User: The target is a DUF2188 domain-containing protein from Gammaproteobacteria, and the binder is a nanobody. Where do they meet?

Target: MGFDQKGFLVFRVKQGNAGKWNVMEAGIEKPLASFDTQKDAIEYAHDLGSTKNGSKLEIFNERGVQIAEVDTTSSPRRE

Starting nanobody: QVQLQESGGGLVQSGGSLRLSCAASRNLSNVHVMGWYRQAPGNQRELVASIFHSGNTRYVDSVKGRFTISRDIAENTVYLQMNSLNPEDTAVYYCKGLFSEGDGIEQYWGKGTQVTVSS

Backbone model:
Amino acid sequence: MGFDQKGFLVFRVKQGNAGKWNVMEAGIEKPLASFDTQKDAIEYAHDLGSTKNGSKLEIFNERGVQIAEVDTTSSPRRE
Amino acid sequence: QVQLQESGGGLVQSGGSLRLSCAASRNLSNVHVMGWYRQAPGNQRELVASIFHSGNTRYVDSVKGRFTISRDIAENTVYLQMNSLNPEDTAVYYCKGLFSEGDGIEQYWGKGTQVTVSS
Repeated sequence: MGFDQKGFLVFRVKQGNAGKWNVMEAGIEKPLASFDTQKDAIEYAHDLGSTKNGSKLEIFNERGVQIAEVDTTSSPRRE
Repeated sequence: QVQLQESGGGLVQSGGSLRLSCAASRNLSNVHVMGWYRQAPGNQRELVASIFHSGNTRYVDSVKGRFTISRDIAENTVYLQMNSLNPEDTAVYYCKGLFSEGDGIEQYWGKGTQVTVSS
């Protein structure tokens, strides 16, 4: 599933086919949503993650390089 | 590169109100999201409210209807209006911003402001 080492749910903003920006859940190939701009994808992903206990958002540039990791948790998961 | 400075914290009686301000040292036009977080002693920091570049807002359930996040882009400032405060709202409140920086994205935290709600 889309959790990291500490059980955080991981969302990703990555550019996909045709230059669209996809919001992804880690471990799931089908995008949750697609947007024309990275900025709109980031807003959607951050908002989505903020509804979850223990979530983070990984953001990638047009070259597929991770350029940010953001804690989007509304309430941190217990360790 | 970005400094966030919170103000407006203090001691207030239960049922009271406070308004927090977060002044940013840089133009908010480059922001993806600004948020308020809080941390009570012995707890991890938790999200309270967010405002996105679009102007859309998000609140955690425990503050919905009592807290309002807003912004003044001309003043590079984000606000948290806190009404109907109760002792469980006691915490250090932090401002956080996610900004575009060249080809990258950086997140910044303020130093925090103490809010104490007495019974």

Expert: The site combines an acid-rich helical face, including target Lys39, Glu43, His46 and Asp47, with strands bearing hydrophobic Ile59, Ile67 and Val70. The nanobody's CDR1 and CDR2 loops meet the helix, and CDR3 covers the strands. All structures and binding effects here are inferred by computation, not measured. Numbering is sequential along each chain, not by antibody convention. Each trial is compared with the parent sequence, the best design so far.

User: What does p.Ser54Asn + p.Ile105Leu do to the nanobody?

Expert: Predicted binding is much weaker. In the parent sequence, Ser54 in CDR2 hydrogen-bonds to target Glu43, and Ile105 in CDR3 nestles against target Ile59, Ile67 and Ala68. The variant cannot be placed reliably, and neither swap can be singled out.

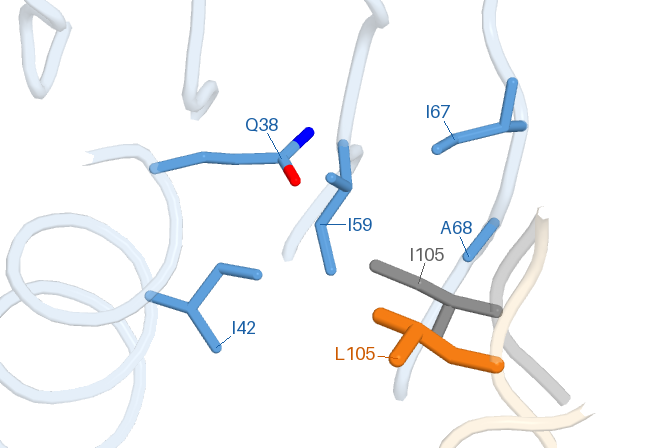
The p.Ile105Leu swap near target Ile59, Ile67 and Ala68, with the old side chain gray, the new orange and target residues blue. Only one of the repeated predictions is pictured each time, with dashes for its possible hydrogen bonds; a bond that most other predictions lack is treated as absent in the text.

User: And p.Val33Leu + p.Ser50Gly + p.Ile105Leu?

Expert: The predicted effect is strongly negative, leaving no dependable model. Val33 in CDR1 originally rests against target His46, while binder Ser50 makes no lasting contact. Both trials share Leu105, so isoleucine's shape may matter, but that swap is never isolated.

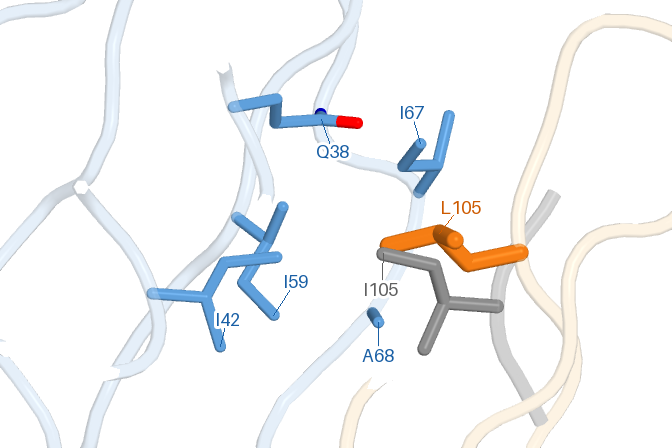
The p.Ile105Leu swap among target Ile42, Ile59, Ile67 and Ala68.

User: What about p.Phe52Asn alone?

Expert: It is predicted to impair binding. This CDR2 ring lies across target Glu43, His46 and Asp47. Small, polar asparagine probably cannot cover that surface, although its placement is uncertain.

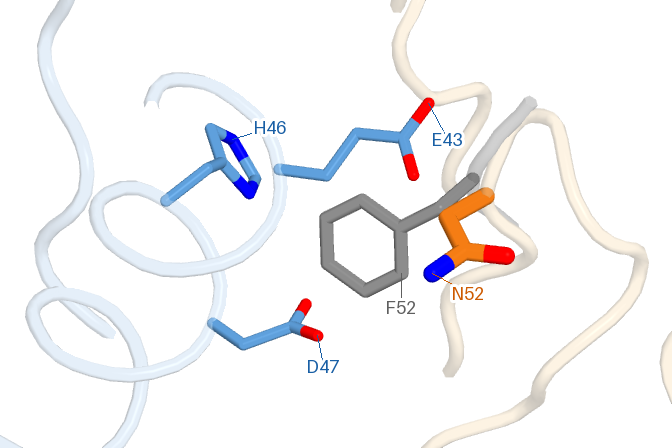
The p.Phe52Asn swap facing target Glu43, His46 and Asp47.

User: How does p.Asn56Arg fare?

Expert: Predicted binding is stronger. In CDR2, a hydrogen bond to target Glu43 gives way to salt bridges with both Glu43 and Asp47. Arginine's reach and positive charge apparently outweigh a lost backbone hydrogen bond between framework Leu47 and target Ser74. Arg56 joins the parent sequence.

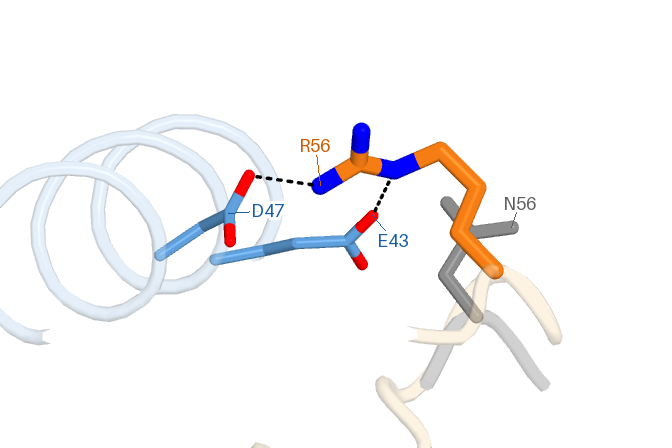
The p.Asn56Arg swap beside target Glu43 and Asp47.

User: What follows from p.Ser29Ala + p.His53Asn + p.Tyr108Phe?

Expert: Binding is expected to be far weaker. His53 in CDR2 leans on target Lys39, which asparagine only grazes, and binder Ser54 loses its backbone hydrogen bond to target Glu43. Binder position 29 stays marginal and 108 uninvolved, so suspicion falls on Asn53, without proof.

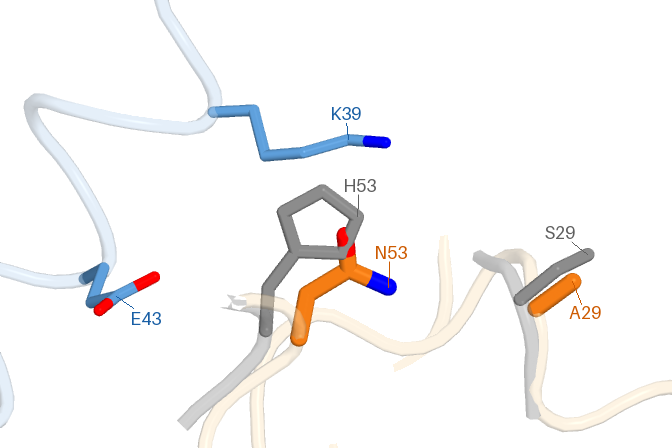
The p.His53Asn and p.Ser29Ala swaps with target Lys39 and Glu43.

User: And p.Arg56Gln?

Expert: This is predicted to impair binding severely. Both salt bridges, to target Glu43 and Asp47, disappear, and glutamine finds no stable partner. Polarity without arginine's charge and length seems insufficient.

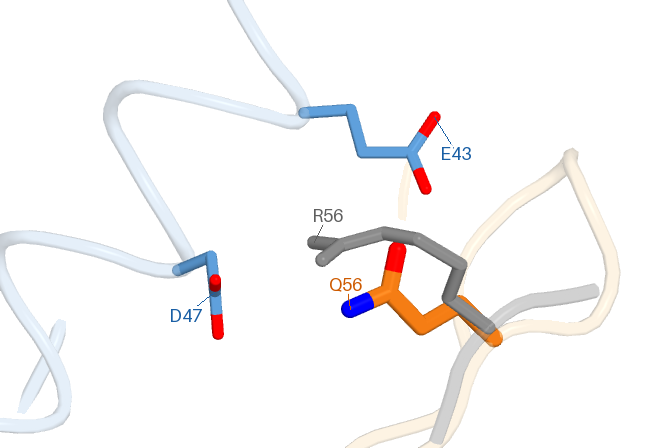
The p.Arg56Gln swap near target Glu43 and Asp47.

User: What happens with p.Leu98His + p.Gly104Tyr?

Expert: Predicted binding is much weaker. In the parent sequence's CDR3, Leu98 sits against target Val70 and Gly104 skims target Ile67. Polar histidine may suit valine poorly, but no trustworthy structure emerges to separate the swaps.

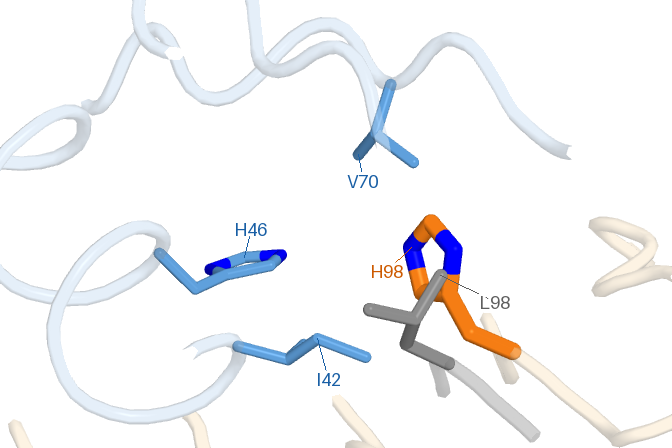
The p.Leu98His swap with target Ile42, His46 and Val70.

User: How about p.Phe52Leu?

Expert: The predicted effect is sharply negative. Leucine keeps the contact with target Glu43 but loses Asp47. Binder Ser54's backbone hydrogen bond and Arg56's salt bridge to target Glu43 also vanish, suggesting that the broad ring helps position its neighbors.

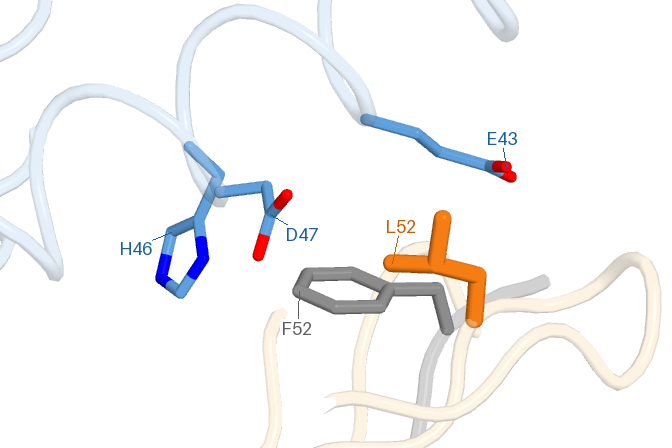
The p.Phe52Leu swap opposite target Glu43, His46 and Asp47.

User: What about p.Asn30Leu + p.His53Asn + p.Asp103Met?

Expert: Together they are predicted to impair binding greatly. Binder position 30 loses a faint contact with target Lys39, but 53 still rests on that lysine and 103 still brushes target Ile67. These small changes do not explain the drop.

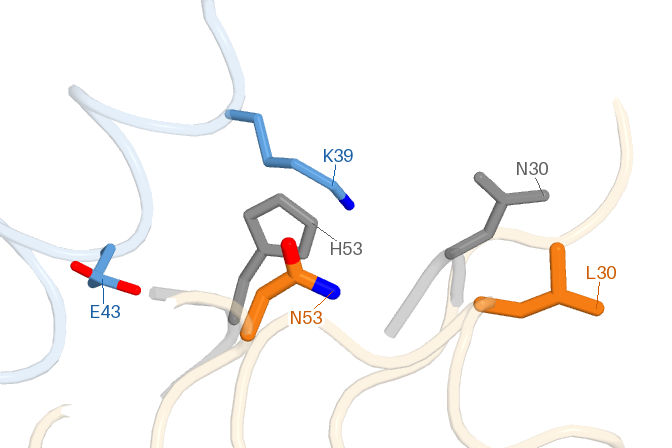
The p.His53Asn and p.Asn30Leu swaps near target Lys39 and Glu43.

User: And p.Ser54Arg + p.Arg56Leu + p.Ile105Asn?

Expert: Predicted binding is far weaker, with no reliable arrangement. The swaps remove the hydroxyl that bonds to target Glu43, the bridges from binder position 56, and a hydrophobic side chain against the target's strands. Any of these could contribute.

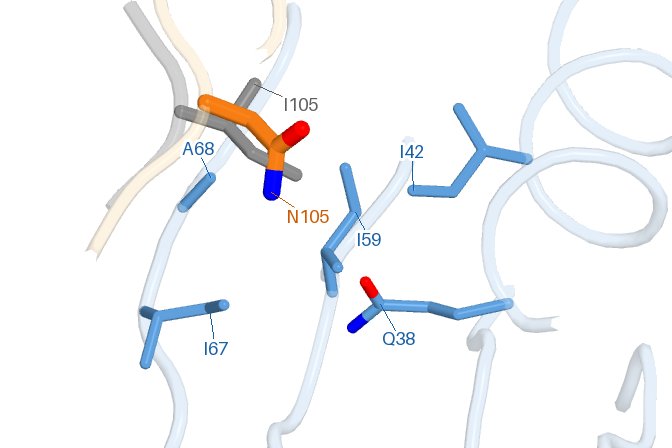
The p.Ile105Asn swap beside target Ile59, Ile67 and Ala68.

User: What does p.Asn30Asp + p.Arg56His do?

Expert: Its predicted effect is negative. Histidine, shorter and mostly neutral, only brushes target Glu43 and Asp47, and binder Ser54 loses its backbone bond to Glu43. Binder position 30 stays peripheral. A new backbone hydrogen bond from binder Val31 to target Lys39 apparently cannot compensate.

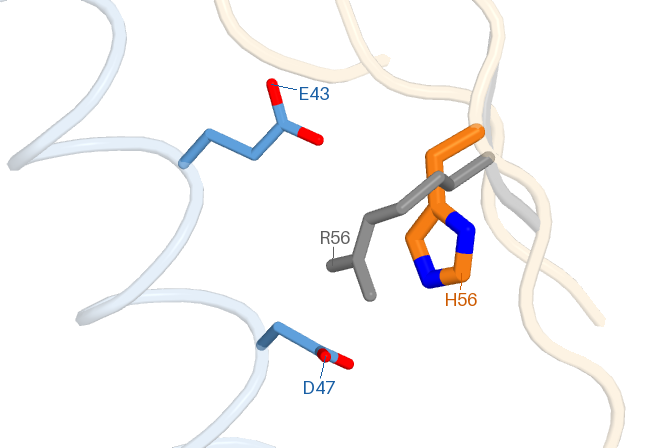
The p.Arg56His swap facing target Glu43 and Asp47.

User: How does p.Arg58Val + p.Leu98Phe fare?

Expert: Computed binding is much weaker. Valine cannot reproduce the salt bridge from Arg58 in CDR2 to target Asp47, and phenylalanine may crowd target Val70 where leucine fits. Without a credible model, both explanations remain tentative.

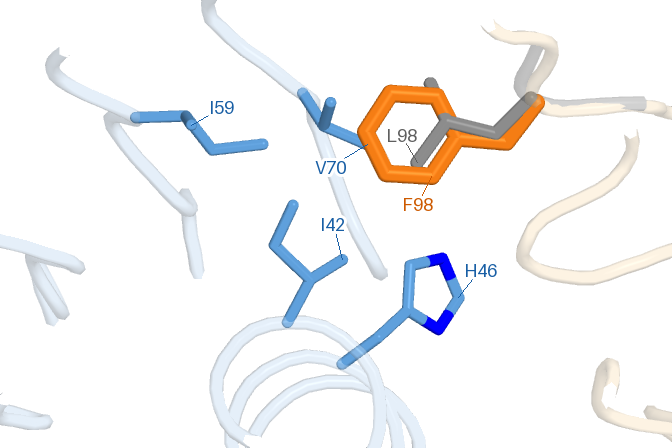
The p.Leu98Phe swap among target Ile42, His46, Ile59 and Val70.

User: What about p.Ser54Asp + p.Gly104Arg?

Expert: The pair is predicted to impair binding heavily. Asp54 puts a negative charge beside target Glu43, where serine offers hydrogen bonds, and binder Arg56 loses its bridge to target Asp47. Arg104 merely skims target Ileum-free hydrophobic surface at Ile67. Repulsion plausibly outweighs new hydrogen bonds from binder His32 and His53 to the helix.

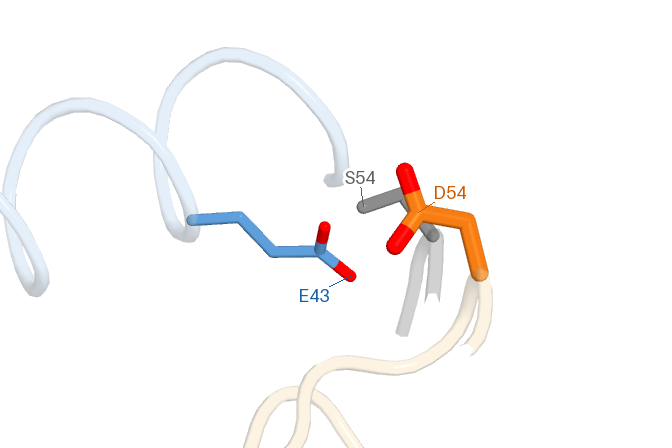
The p.Ser54Asp swap next to target Glu43.

User: And p.Phe52Tyr + p.Thr57Ile?

Expert: The predicted effect is positive. Tyrosine spans target Glu43, His46 and Asp47, adding hydrogen bonds to His46 and the Asp47 backbone. Binder Leu47 and Gln107 gain bonds to the backbones of target Ser74 and Glu69, respectively, while binder Ser54 loses its backbone bond. Position 57 has no lasting contact either way, making tyrosine the likelier contributor. Both swaps enter the parent sequence.

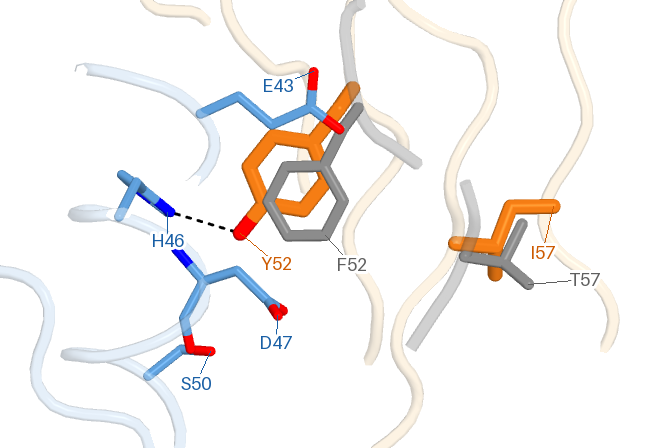
The p.Phe52Tyr and p.Thr57Ile swaps with target Glu43, His46, Asp47 and Ser50.

User: What happens with p.Ser100Glu + p.Gly104Tyr + p.Gln107Asp?

Expert: These CDR3 swaps are predicted to improve binding, and all carry forward. Tyr104 settles against target Ile67, and binder Ile105 gains a backbone-to-backbone hydrogen bond with that residue. Asp107 gives up the bond to target Glu69 and only grazes Val70 and Asp71, while Glu100 has no steady partner. Closer strand contact may explain the gain. Tyr104's presence here also hints that His98 is the problem in their earlier pairing.

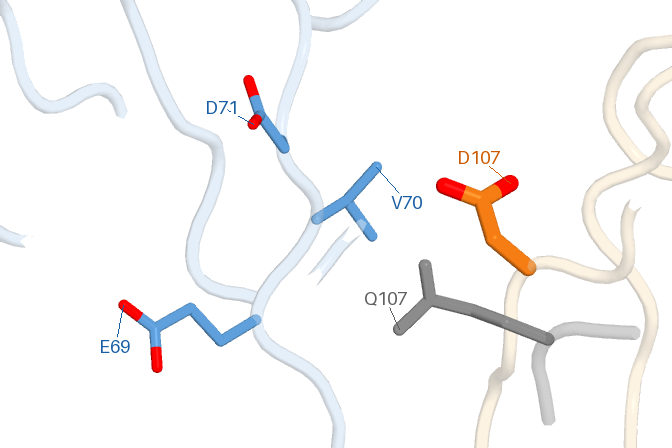
The p.Gln107Asp swap near target Glu69, Val70 and Asp71.

User: How about p.Tyr52Thr + p.Lys96Trp + p.Tyr104Ser?

Expert: Predicted binding is far weaker. Thr52 reaches only target Glu43, losing tyrosine's hydrogen bonds, and Ser104 scarcely meets target Ile67. Trp96 presses against target His46 and Val70, replacing lysine's light contacts, and the nanobody shifts. Lost rings or added bulk could be responsible.

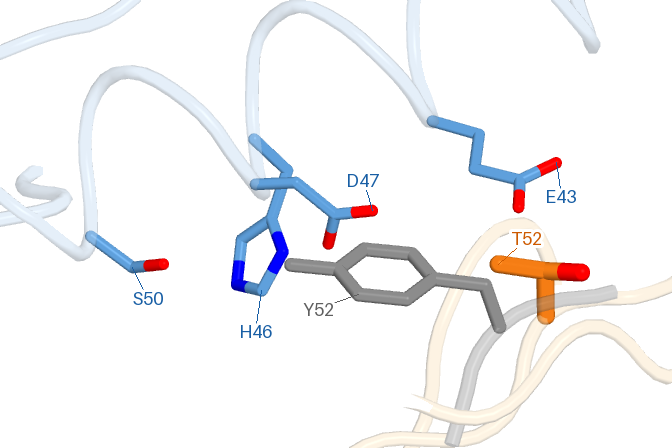
The p.Tyr52Thr swap beside target Glu43, His46 and Asp47.

User: And p.His32Gln + p.Tyr52Gln + p.Glu106Tyr?

Expert: The predicted effect is strongly negative. Gln52 retains only target Glu43, and binder Arg58 stops packing against target Asp47. Gln32 keeps target Ile42 but trades packing against Lys39 for a bond to its backbone, while position 106 stays uninvolved. New links from binder Lys96 to target Asp71 and binder Glu100 to target Lys39 seem unable to offset the losses.

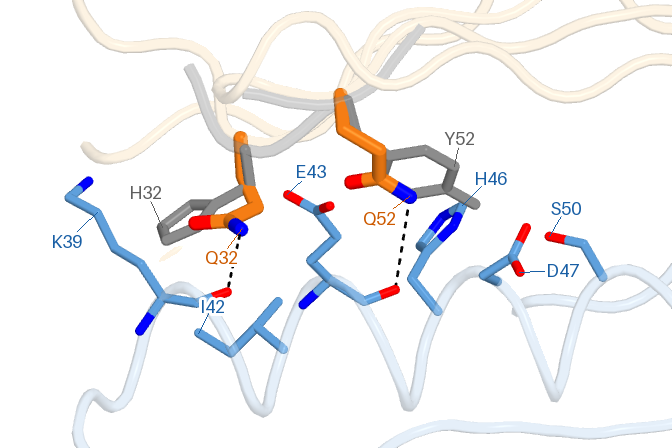
The p.Tyr52Gln and p.His32Gln swaps with target Lys39, Ile42, Glu43, His46 and Asp47.

User: Which design is best overall?

Expert: It carries p.Phe52Tyr + p.Asn56Arg + p.Thr57Ile + p.Ser100Glu + p.Gly104Tyr + p.Gln107Asp. Predicted binding is much stronger than at the start, and the interface is modelled with confidence.

Final nanobody: QVQLQESGGGLVQSGGSLRLSCAASRNLSNVHVMGWYRQAPGNQRELVASIYHSGRIRYVDSVKGRFTISRDIAENTVYLQMNSLNPEDTAVYYCKGLFEEGDYIEDYWGKGTQVTVSS

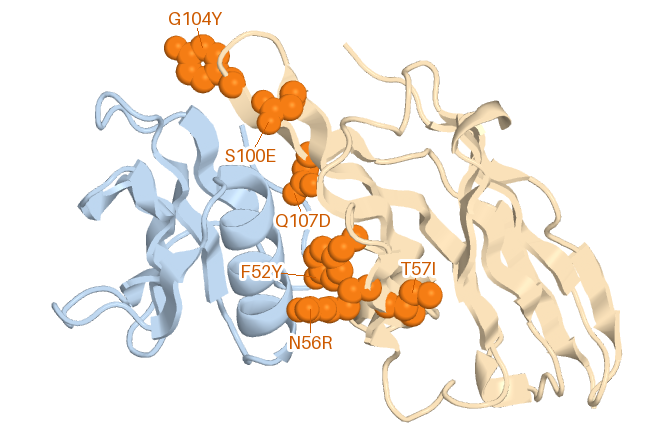
The whole complex, with the target pale blue, the binder pale orange and side chains differing from the start as orange spheres.

User: What does this target want from a binder?

Expert: Against the helix, the predictions favor an aromatic ring at binder position 52, probably best as hydrogen-bonding tyrosine, and arginine at 56. In the final model, binder Arg56 pairs with target Glu43 and binder Arg58 with target Asp47. The binder's His53 and small Ser54 supply hydrogen bonds, while its His32 and Val33 add packing.

Against the strands, they favor hydrophobic contact from binder Leu98, Tyr104 and Ile105, though that evidence comes from combined swaps. They argue against losing the ring at 52 or the arginine at 56 and, less certainly, against an acid at 54, asparagine at 53, or polar or differently shaped side chains at 98 and 105.